The starting design is a nanobody, a single antibody domain, set against bacterial thioredoxin, a small protein best known for reducing disulfide bonds in other proteins. Residues are numbered sequentially along each chain shown.

Target, thioredoxin: MKILKFEKDNCPSCNMVEVFLSQHDHIQVEKVNPFEAPKMATSYQIASVPVTILLDDNGQEVKRSIGYKPEELEAIVSEFAQV

Starting nanobody: QVQLQESGGGLVQAGGSLRLSCAASERLSRIDDVGWFRQAPGREREFLAQIEISSGSTYYAESVKDRTTISRDNAKNTVYLEMNNLNADDTGIYFCAAYVPDPDDPYIGHLYWGQGTQVTVSS

Predicted complex (target, then binder):
Amino acid sequence: MKILKFEKDNCPSCNMVEVFLSQHDHIQVEKVNPFEAPKMATSYQIASVPVTILLDDNGQEVKRSIGYKPEELEAIVSEFAQV
Amino acid sequence: QVQLQESGGGLVQAGGSLRLSCAASERLSRIDDVGWFRQAPGREREFLAQIEISSGSTYYAESVKDRTTISRDNAKNTVYLEMNNLNADDTGIYFCAAYVPDPDDPYIGHLYWGQGTQVTVSS
Repeated sequence: MKILKFEKDNCPSCNMVEVFLSQHDHIQVEKVNPFEAPKMATSYQIASVPVTILLDDNGQEVKRSIGYKPEELEAIVSEFAQV
Repeated sequence: QVQLQESGGGLVQAGGSLRLSCAASERLSRIDDVGWFRQAPGREREFLAQIEISSGSTYYAESVKDRTTISRDNAKNTVYLEMNNLNADDTGIYFCAAYVPDPDDPYIGHLYWGQGTQVTVSS
């Protein structure tokens, strides 16, 4: 499983998501700036940031959370096996 | 909903200059950032320049910083891109883009793209 985090520089709510995710050392996160990767943004229908997407091992989307919503982010993180 | 419209493209000779406009449908004060990008045929989209509307701070891609200026006119709701010393590698579609805070959720920022304007540099 892997997390795609869509973000940009100078984005306070993107930083709040980063702080939340950084408290979990068992998760795998790839960061994407949709302005620098428009094809990837289009593929996942990204129209805002931050967006946090949980992918399965086949690269298929399982869940997403838009903005900073701790309950949704916890649900995403809980899909990973804990240490 | 923010609409962006680029203008000022067309045919230019090598060594010439361009001045593009990005007109916004909303007051610029509602927009956090405006950036300019370009896409040559068969290539990925490339960052050129960005302006933070409230501060006026500007940022440039290293490859173009010596010949490029981004600016704004708040009264006209318009952001400009000026580029000098054009060459054939500058041919492509030029897009502006905006990052706009959600009016109801402070944790969401929306992304908007213009439709683009073609710039063709004769070699």

The nanobody leans on thioredoxin mainly through its third loop, CDR3. Near the middle of that loop, Tyr107 reaches a patch made of the target's Ser13, Met16, Gly67 and Tyr68, while its neighbor Ile108 covers the target's Ile66. Further along, Leu111 sits among the target's Pro34, Phe35, Ala47, Ser48 and Val49. Gly109 and Leu111 also pair backbone to backbone with the target's Val49 and Ala47. At the edge, Asp33 in CDR1 forms a salt bridge with the target's Lys8, and Tyr99 in CDR3 rests on Lys8 and Val49. Framework residues Phe37, Arg45 and Trp113 add contacts with the target's Phe35 and Pro38.

All structures here are modeled, and every verdict on binding is a prediction drawn from how the modeled interface scores; nothing has been measured. Each variant carries one substitution and is compared with the current lead, which at first is the starting design.

### Variant 1: Y99L

This substitution replaces an aromatic residue in CDR3 with a smaller, aliphatic one. In the starting design, Tyr99 lies against the target's Lys8 and Val49.

The variant is expected to be a much weaker binder, so Tyr99 stays. The model finds no placement of the nanobody that can be trusted, which leaves no new contacts to read. One plausible factor is the loss of the aromatic ring.

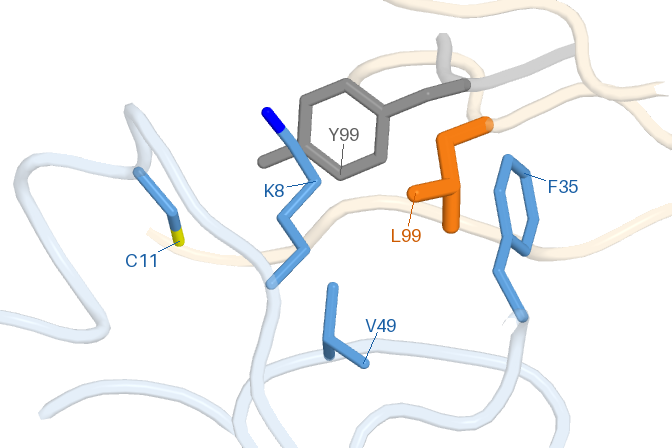
Close-up of Y99L, with the old side chain in gray, the new one in orange and the target's Lys8, Cys11, Phe35 and Val49 in blue. In every panel, a dashed line is a polar contact in that particular model; the text goes by what most predictions agree on, which may be fewer bonds.

### Variant 2: D33Y

Asp33, in CDR1, is the binder's negatively charged partner for the target's Lys8. The substitution puts a large, uncharged aromatic residue in its place.

A much weaker binder is expected here, and the current lead is unchanged. Once again the modeled complex is too uncertain to show what Tyr33 would touch. The likely reason is electrostatic: tyrosine cannot replace the salt bridge to Lys8.

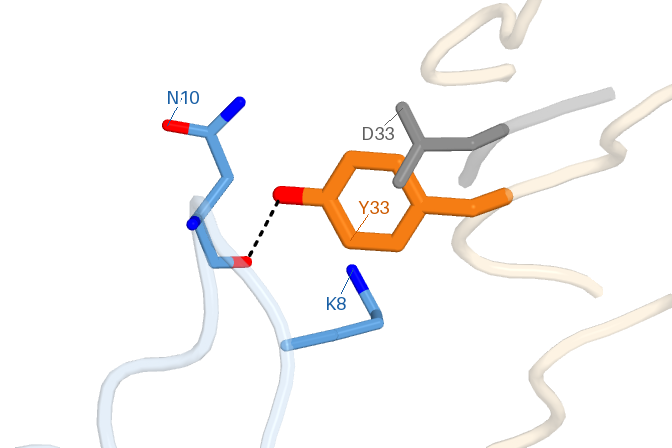
Close-up of D33Y with the target's Lys8 and Asn10.

### Variant 3: Y107D

Tyr107 sits near the middle of CDR3. Its side chain packs against the target's Ser13, Met16, Gly67 and Tyr68, and its backbone hydrogen-bonds to Ser13. Aspartate is smaller, charged and not aromatic.

This variant is expected to be a much weaker binder, and Tyr107 is kept. No dependable pose emerges, so the fate of the individual contacts is unknown. A short charged side chain probably makes a poor substitute for a ring beside Met16 and Tyr68.

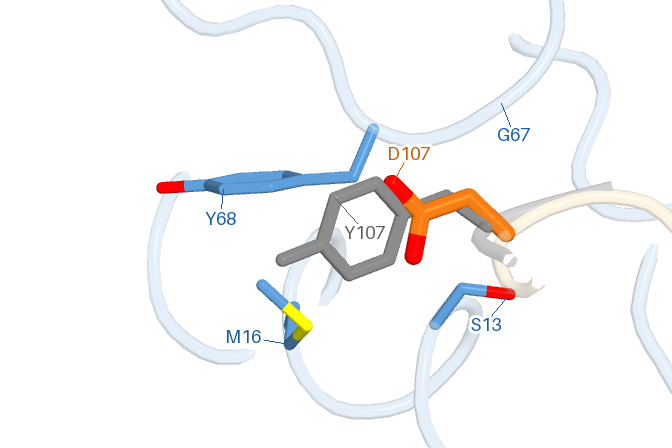
Close-up of Y107D with the target's Ser13, Met16, Gly67 and Tyr68.

### Variant 4: Y107Q

The same tyrosine, with the same four neighbors on the target, now gives way to glutamine. This side chain is polar like aspartate, but longer and uncharged.

Glutamine, too, is expected to make a much weaker binder, and the lead does not move. The model again fails to commit to a binding arrangement. Since glutamine is neutral, charge alone cannot account for the trouble at this position; the missing aromatic ring is a likelier common cause.

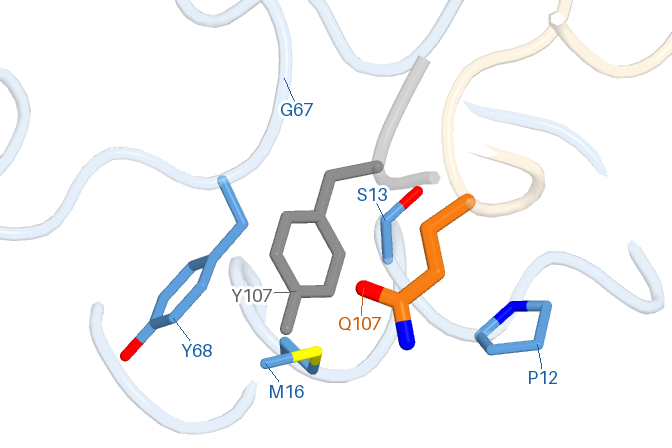
Close-up of Y107Q with the target's Pro12, Ser13, Met16, Gly67 and Tyr68.

### Variant 5: Y107W

Here the substitution keeps an aromatic side chain at position 107 but makes it larger. Tyr107 still sets the standard, with its packing on the target's Ser13, Met16, Gly67 and Tyr68.

The variant is expected to be a weaker binder, though the drop is smaller than for aspartate or glutamine. Tyr107 remains in the lead. This time the pose is readable: Trp107 keeps the backbone hydrogen bond to Ser13 and the packing on Ser13, Met16 and Tyr68, but loses Gly67. Tryptophan's extra bulk may fit this patch less well.

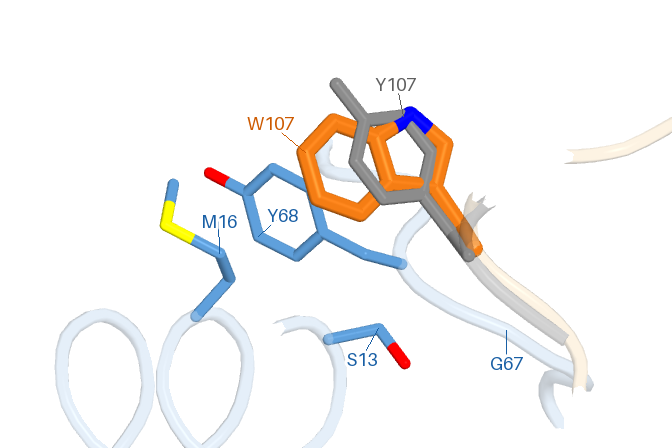
Close-up of Y107W with the target's Ser13, Met16, Gly67 and Tyr68.

### Variant 6: Y107E

Glutamate brings a negative charge to position 107 on a longer side chain than aspartate's. It replaces the same tyrosine and puts the same contacts at stake.

A much weaker binder is expected, and the current lead is still the starting design. The modeled complex gives no reliable contacts for Glu107. As with aspartate and glutamine, the probable problem is a polar, non-aromatic side chain where the patch favors a ring.

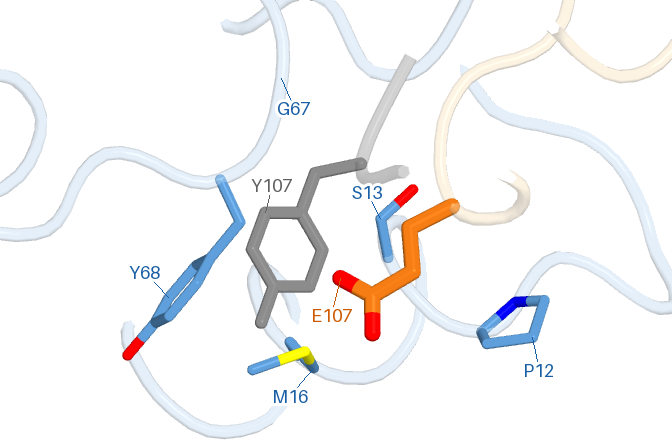
Close-up of Y107E with the target's Pro12, Ser13, Met16, Gly67 and Tyr68.

### Variant 7: Y99G

Back at the edge of CDR3, this substitution strips Tyr99 down to glycine, which has no side chain beyond a hydrogen. The tyrosine's packing on the target's Lys8 and Val49 is what stands to be lost.

The variant is expected to be a stronger binder, and Gly99 enters the current lead. Gly99 itself makes only slight contact with Lys8. Elsewhere, the binder's Glu52 now packs on the target's Asn10, and Leu111 gains contact with Lys8. It seems that Tyr99 was worth less than its contacts suggested, perhaps because it kept these neighbors from settling.

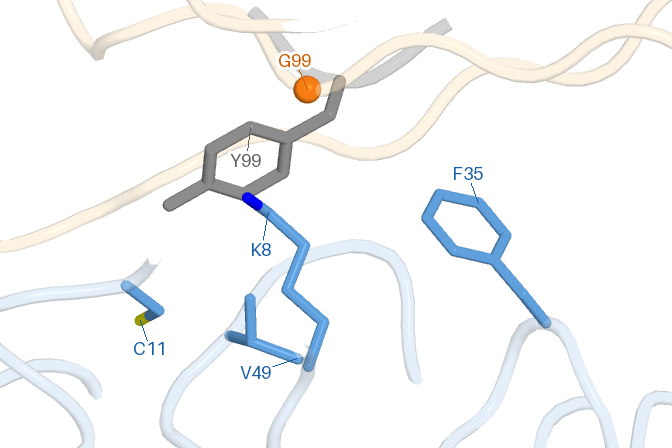
Close-up of Y99G with the target's Lys8, Cys11, Phe35 and Val49.

### Variant 8: G109V

Gly109 pairs with the target's Val49 through backbone hydrogen bonding and has no side chain to offer. Valine adds a compact, nonpolar one.

This variant is expected to be a stronger binder than the lead with Gly99, so Val109 is carried forward alongside it. The backbone pairing with Val49 survives, and the new side chain packs on Lys8. Glu52 gains a hydrogen bond to the target's Asn10, while Leu111 gives up its contact with Lys8. The simplest reading is that valine adds useful surface without disturbing the backbone pairing.

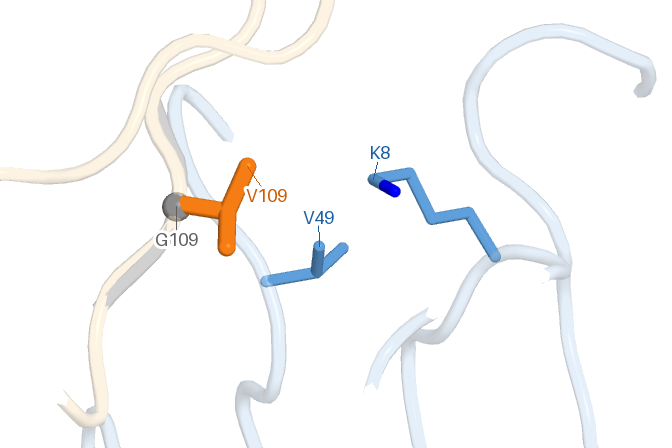
Close-up of G109V with the target's Lys8 and Val49.

### Variant 9: L111F

Leu111 is the binder's most connected residue in CDR3. It packs on the target's Pro34, Phe35, Ala47, Ser48 and Val49, and it pairs backbone to backbone with Ala47. Phenylalanine is also nonpolar, but larger and aromatic.

The variant is expected to be a much weaker binder, and Leu111 stays. The contacts do not explain this: Phe111 keeps every one of them, while the binder's Glu44 gains packing on Lys39 and His110 on Ser48. A strained fit for the bulkier ring is possible, but it remains a guess.

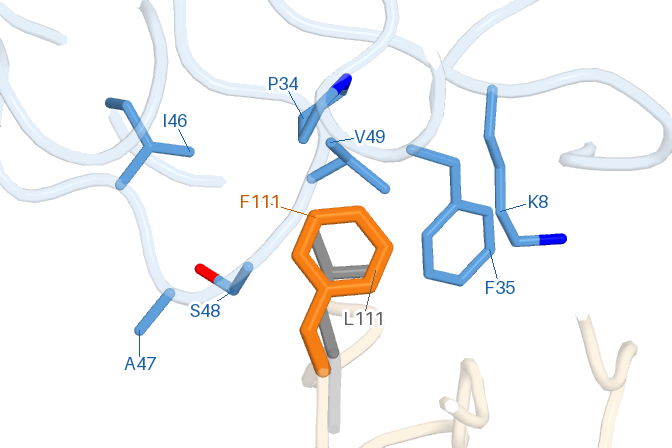
Close-up of L111F with the target's Lys8, Pro34, Phe35, Ile46, Ala47, Ser48 and Val49.

### Variant 10: D33N

Asparagine is nearly the same size and shape as aspartate but carries no charge. That makes it a focused test of Asp33 and its salt bridge with the target's Lys8.

It is expected to be a weaker binder, and Asp33 holds its place in the lead. Asn33 hydrogen-bonds to Lys8 and packs on it, the binder's neighboring Asp32 forms its own salt bridge with Lys8, and Val109 now packs on Val49. Even so, these gains do not appear to make up for the charge lost at position 33.

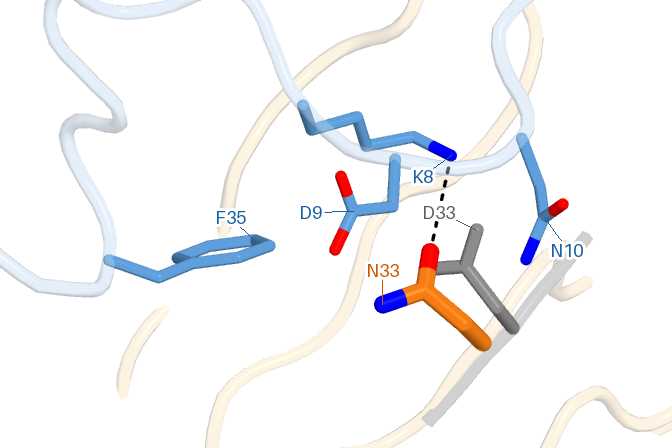
Close-up of D33N with the target's Lys8, Asp9, Asn10 and Phe35.

### Variant 11: G99A

In the current lead, Gly99 only grazes the target's Lys8 and Phe35. Alanine adds a single methyl group.

The result is expected to be a weaker binder, so glycine is retained. Ala99 does pack on Lys8 and Phe35; Asp32 gains packing and a salt bridge with Lys8, and Glu44 packs on Lys39. In exchange, Glu52 no longer packs on Asn10, Leu111 loses Val49 and Trp113 loses Phe35. Those losses may outweigh the gains, though the contacts alone cannot settle it.

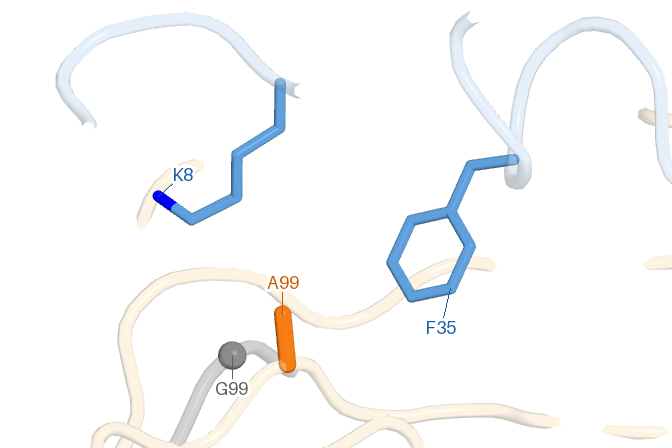
Close-up of G99A with the target's Lys8 and Phe35.

### Variant 12: I108T

Ile108, next to Tyr107 in CDR3, packs on the target's Ile66. Threonine is also branched, but it is smaller and carries a hydroxyl group.

This variant is expected to be a weaker binder, and Ile108 stays in the lead. Thr108 makes only light contact with Ser13, Ser48, Val49, Ile66 and Gly67, with no firm packing on any of them. A smaller, more polar side chain probably buries less nonpolar surface against Ile66.

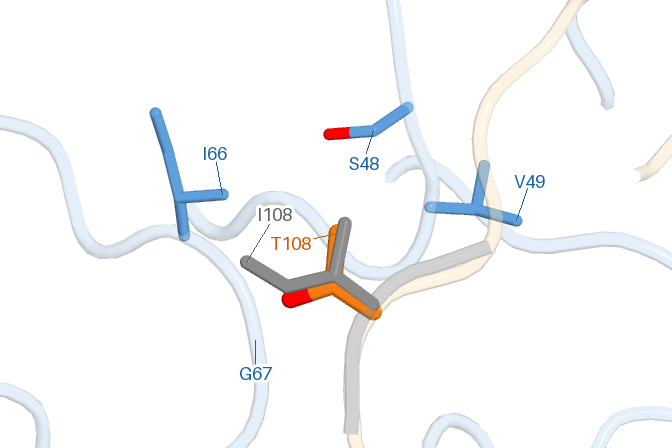
Close-up of I108T with the target's Ser48, Val49, Ile66 and Gly67.

### Variant 13: L111I

Isoleucine has the same atoms as leucine, arranged with the branch closer to the backbone. The substitution therefore tests shape at position 111, where Leu111 touches Pro34, Phe35, Ala47, Ser48 and Val49 on the target.

A much weaker binder is expected, and leucine remains. Ile111 keeps the backbone pairing with Ala47 and all the packing except that on Val49. One lost contact looks small beside so large a drop; the position may simply be sensitive to side-chain shape.

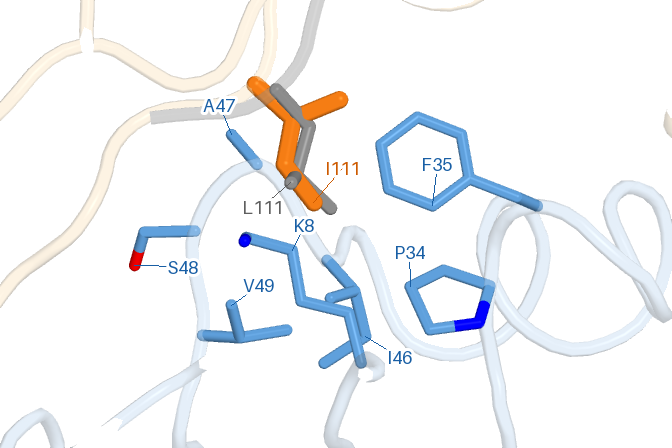
Close-up of L111I with the target's Lys8, Pro34, Phe35, Ile46, Ala47, Ser48 and Val49.

### Variant 14: G99F

Position 99 returns once more, now going from glycine to phenylalanine, a large aromatic residue without tyrosine's hydroxyl. Gly99 makes only slight contact with Lys8 and Phe35.

The variant is expected to be a much stronger binder, and Phe99 joins Val109 in the current lead. Phe99 packs on the target's Lys8, Pro34, Phe35 and Val49. Asp32 gains packing and a salt bridge with Lys8, and Phe37 reaches Pro38, while Glu52 loses its packing on Asn10 and Leu111 its packing on Phe35 and Ser48. The likely benefit is a nonpolar ring set against a largely nonpolar surface.

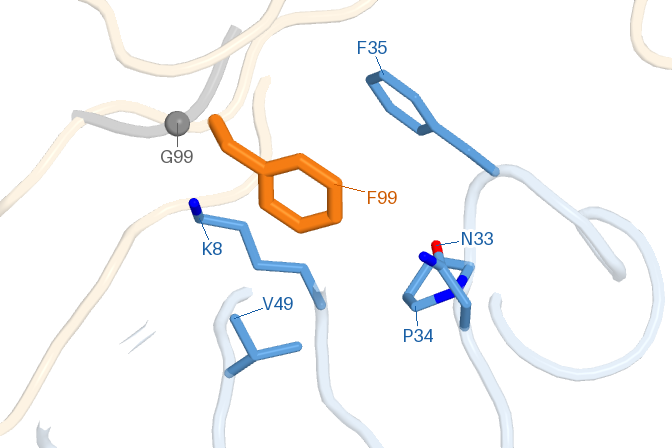
Close-up of G99F with the target's Lys8, Asn33, Pro34, Phe35 and Val49.

### Variant 15: L111P

In the new lead, Leu111 packs on the target's Pro34 and Ala47 and still pairs with Ala47 through the backbone. Proline is a rigid residue with no backbone N–H.

It is expected to be a much weaker binder, and Leu111 is kept. The model offers no trustworthy pose. Proline's restricted backbone is probably ill suited to a position that pairs with the target.

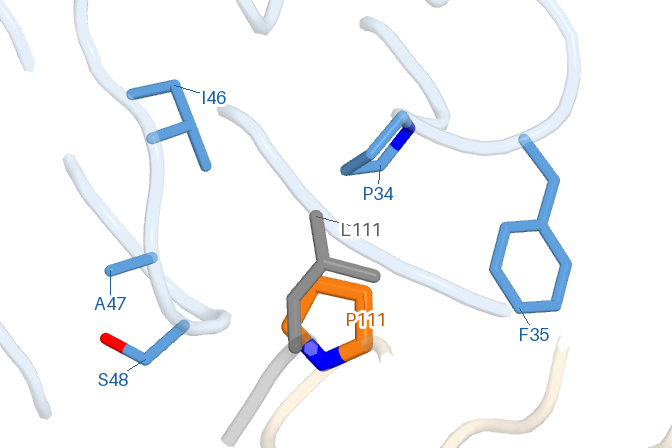
Close-up of L111P with the target's Pro34, Phe35, Ile46, Ala47 and Ser48.

### Variant 16: L111G

Glycine removes the leucine side chain altogether but leaves an ordinary, flexible backbone. The packing on Pro34 and Ala47 is at stake, along with the pairing to Ala47.

This variant, too, is expected to be a much weaker binder, leaving the lead as it was. The backbone pairing with Ala47 persists, but the packing is gone. The pairing alone therefore seems insufficient without the leucine side chain.

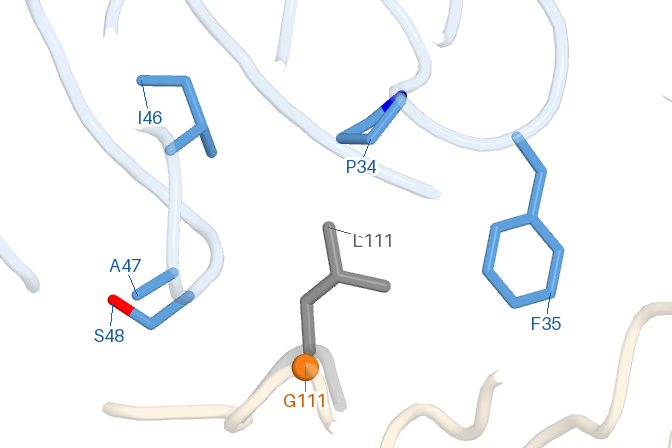
Close-up of L111G with the target's Pro34, Phe35, Ile46, Ala47 and Ser48.

### The final design

The overall best is the variant 14 design, which differs from the starting nanobody by Phe99 and Val109. It is expected to be a much stronger binder than the start, and its modeled interface is a confident one.

Final nanobody: QVQLQESGGGLVQAGGSLRLSCAASERLSRIDDVGWFRQAPGREREFLAQIEISSGSTYYAESVKDRTTISRDNAKNTVYLEMNNLNADDTGIYFCAAFVPDPDDPYIVHLYWGQGTQVTVSS

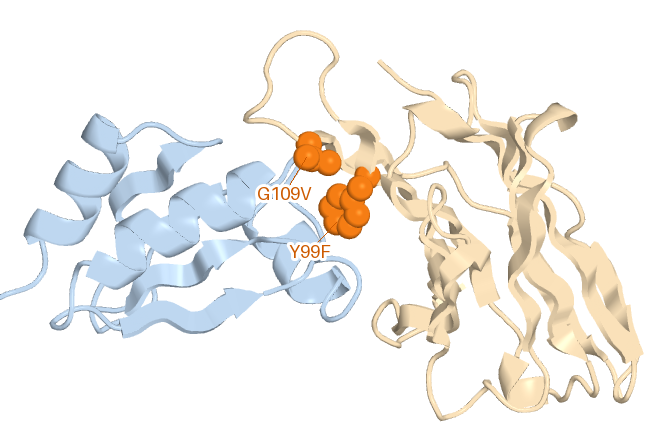
The whole final complex, with the target in pale blue, the binder in pale orange and the side chains that differ from the start shown as orange spheres.

### What this target wants from a binder

The predictions favor a CDR3 that lays nonpolar side chains along thioredoxin's surface while its backbone pairs with Ala47 and Val49. Position 111 calls for leucine: phenylalanine, isoleucine, proline and glycine all look much worse, even where most contacts survive. Position 107 favors tyrosine. Tryptophan costs less than aspartate, glutamate or glutamine, so an aromatic ring matters, and its size probably does too. At position 108, isoleucine is preferred to threonine against the target's Ile66.

Position 99 is best filled by phenylalanine, but it follows no simple size rule, since glycine outranks both tyrosine and alanine. Phenylalanine was tried only with Val109 present, and tyrosine and leucine only without it, so their direct comparison remains open. At position 109, valine improves on glycine; no other side chain was tried.

Near the target's Lys8, the predictions favor a negative charge at position 33, where both asparagine and tyrosine fall short. Asp32 adds a second salt bridge to Lys8 in the final model, though it was never varied itself. The framework contacts with Phe35, Pro38 and Lys39 are likewise untested. The substitutions to avoid are those that remove the charge at 33, the ring at 107 or the leucine at 111.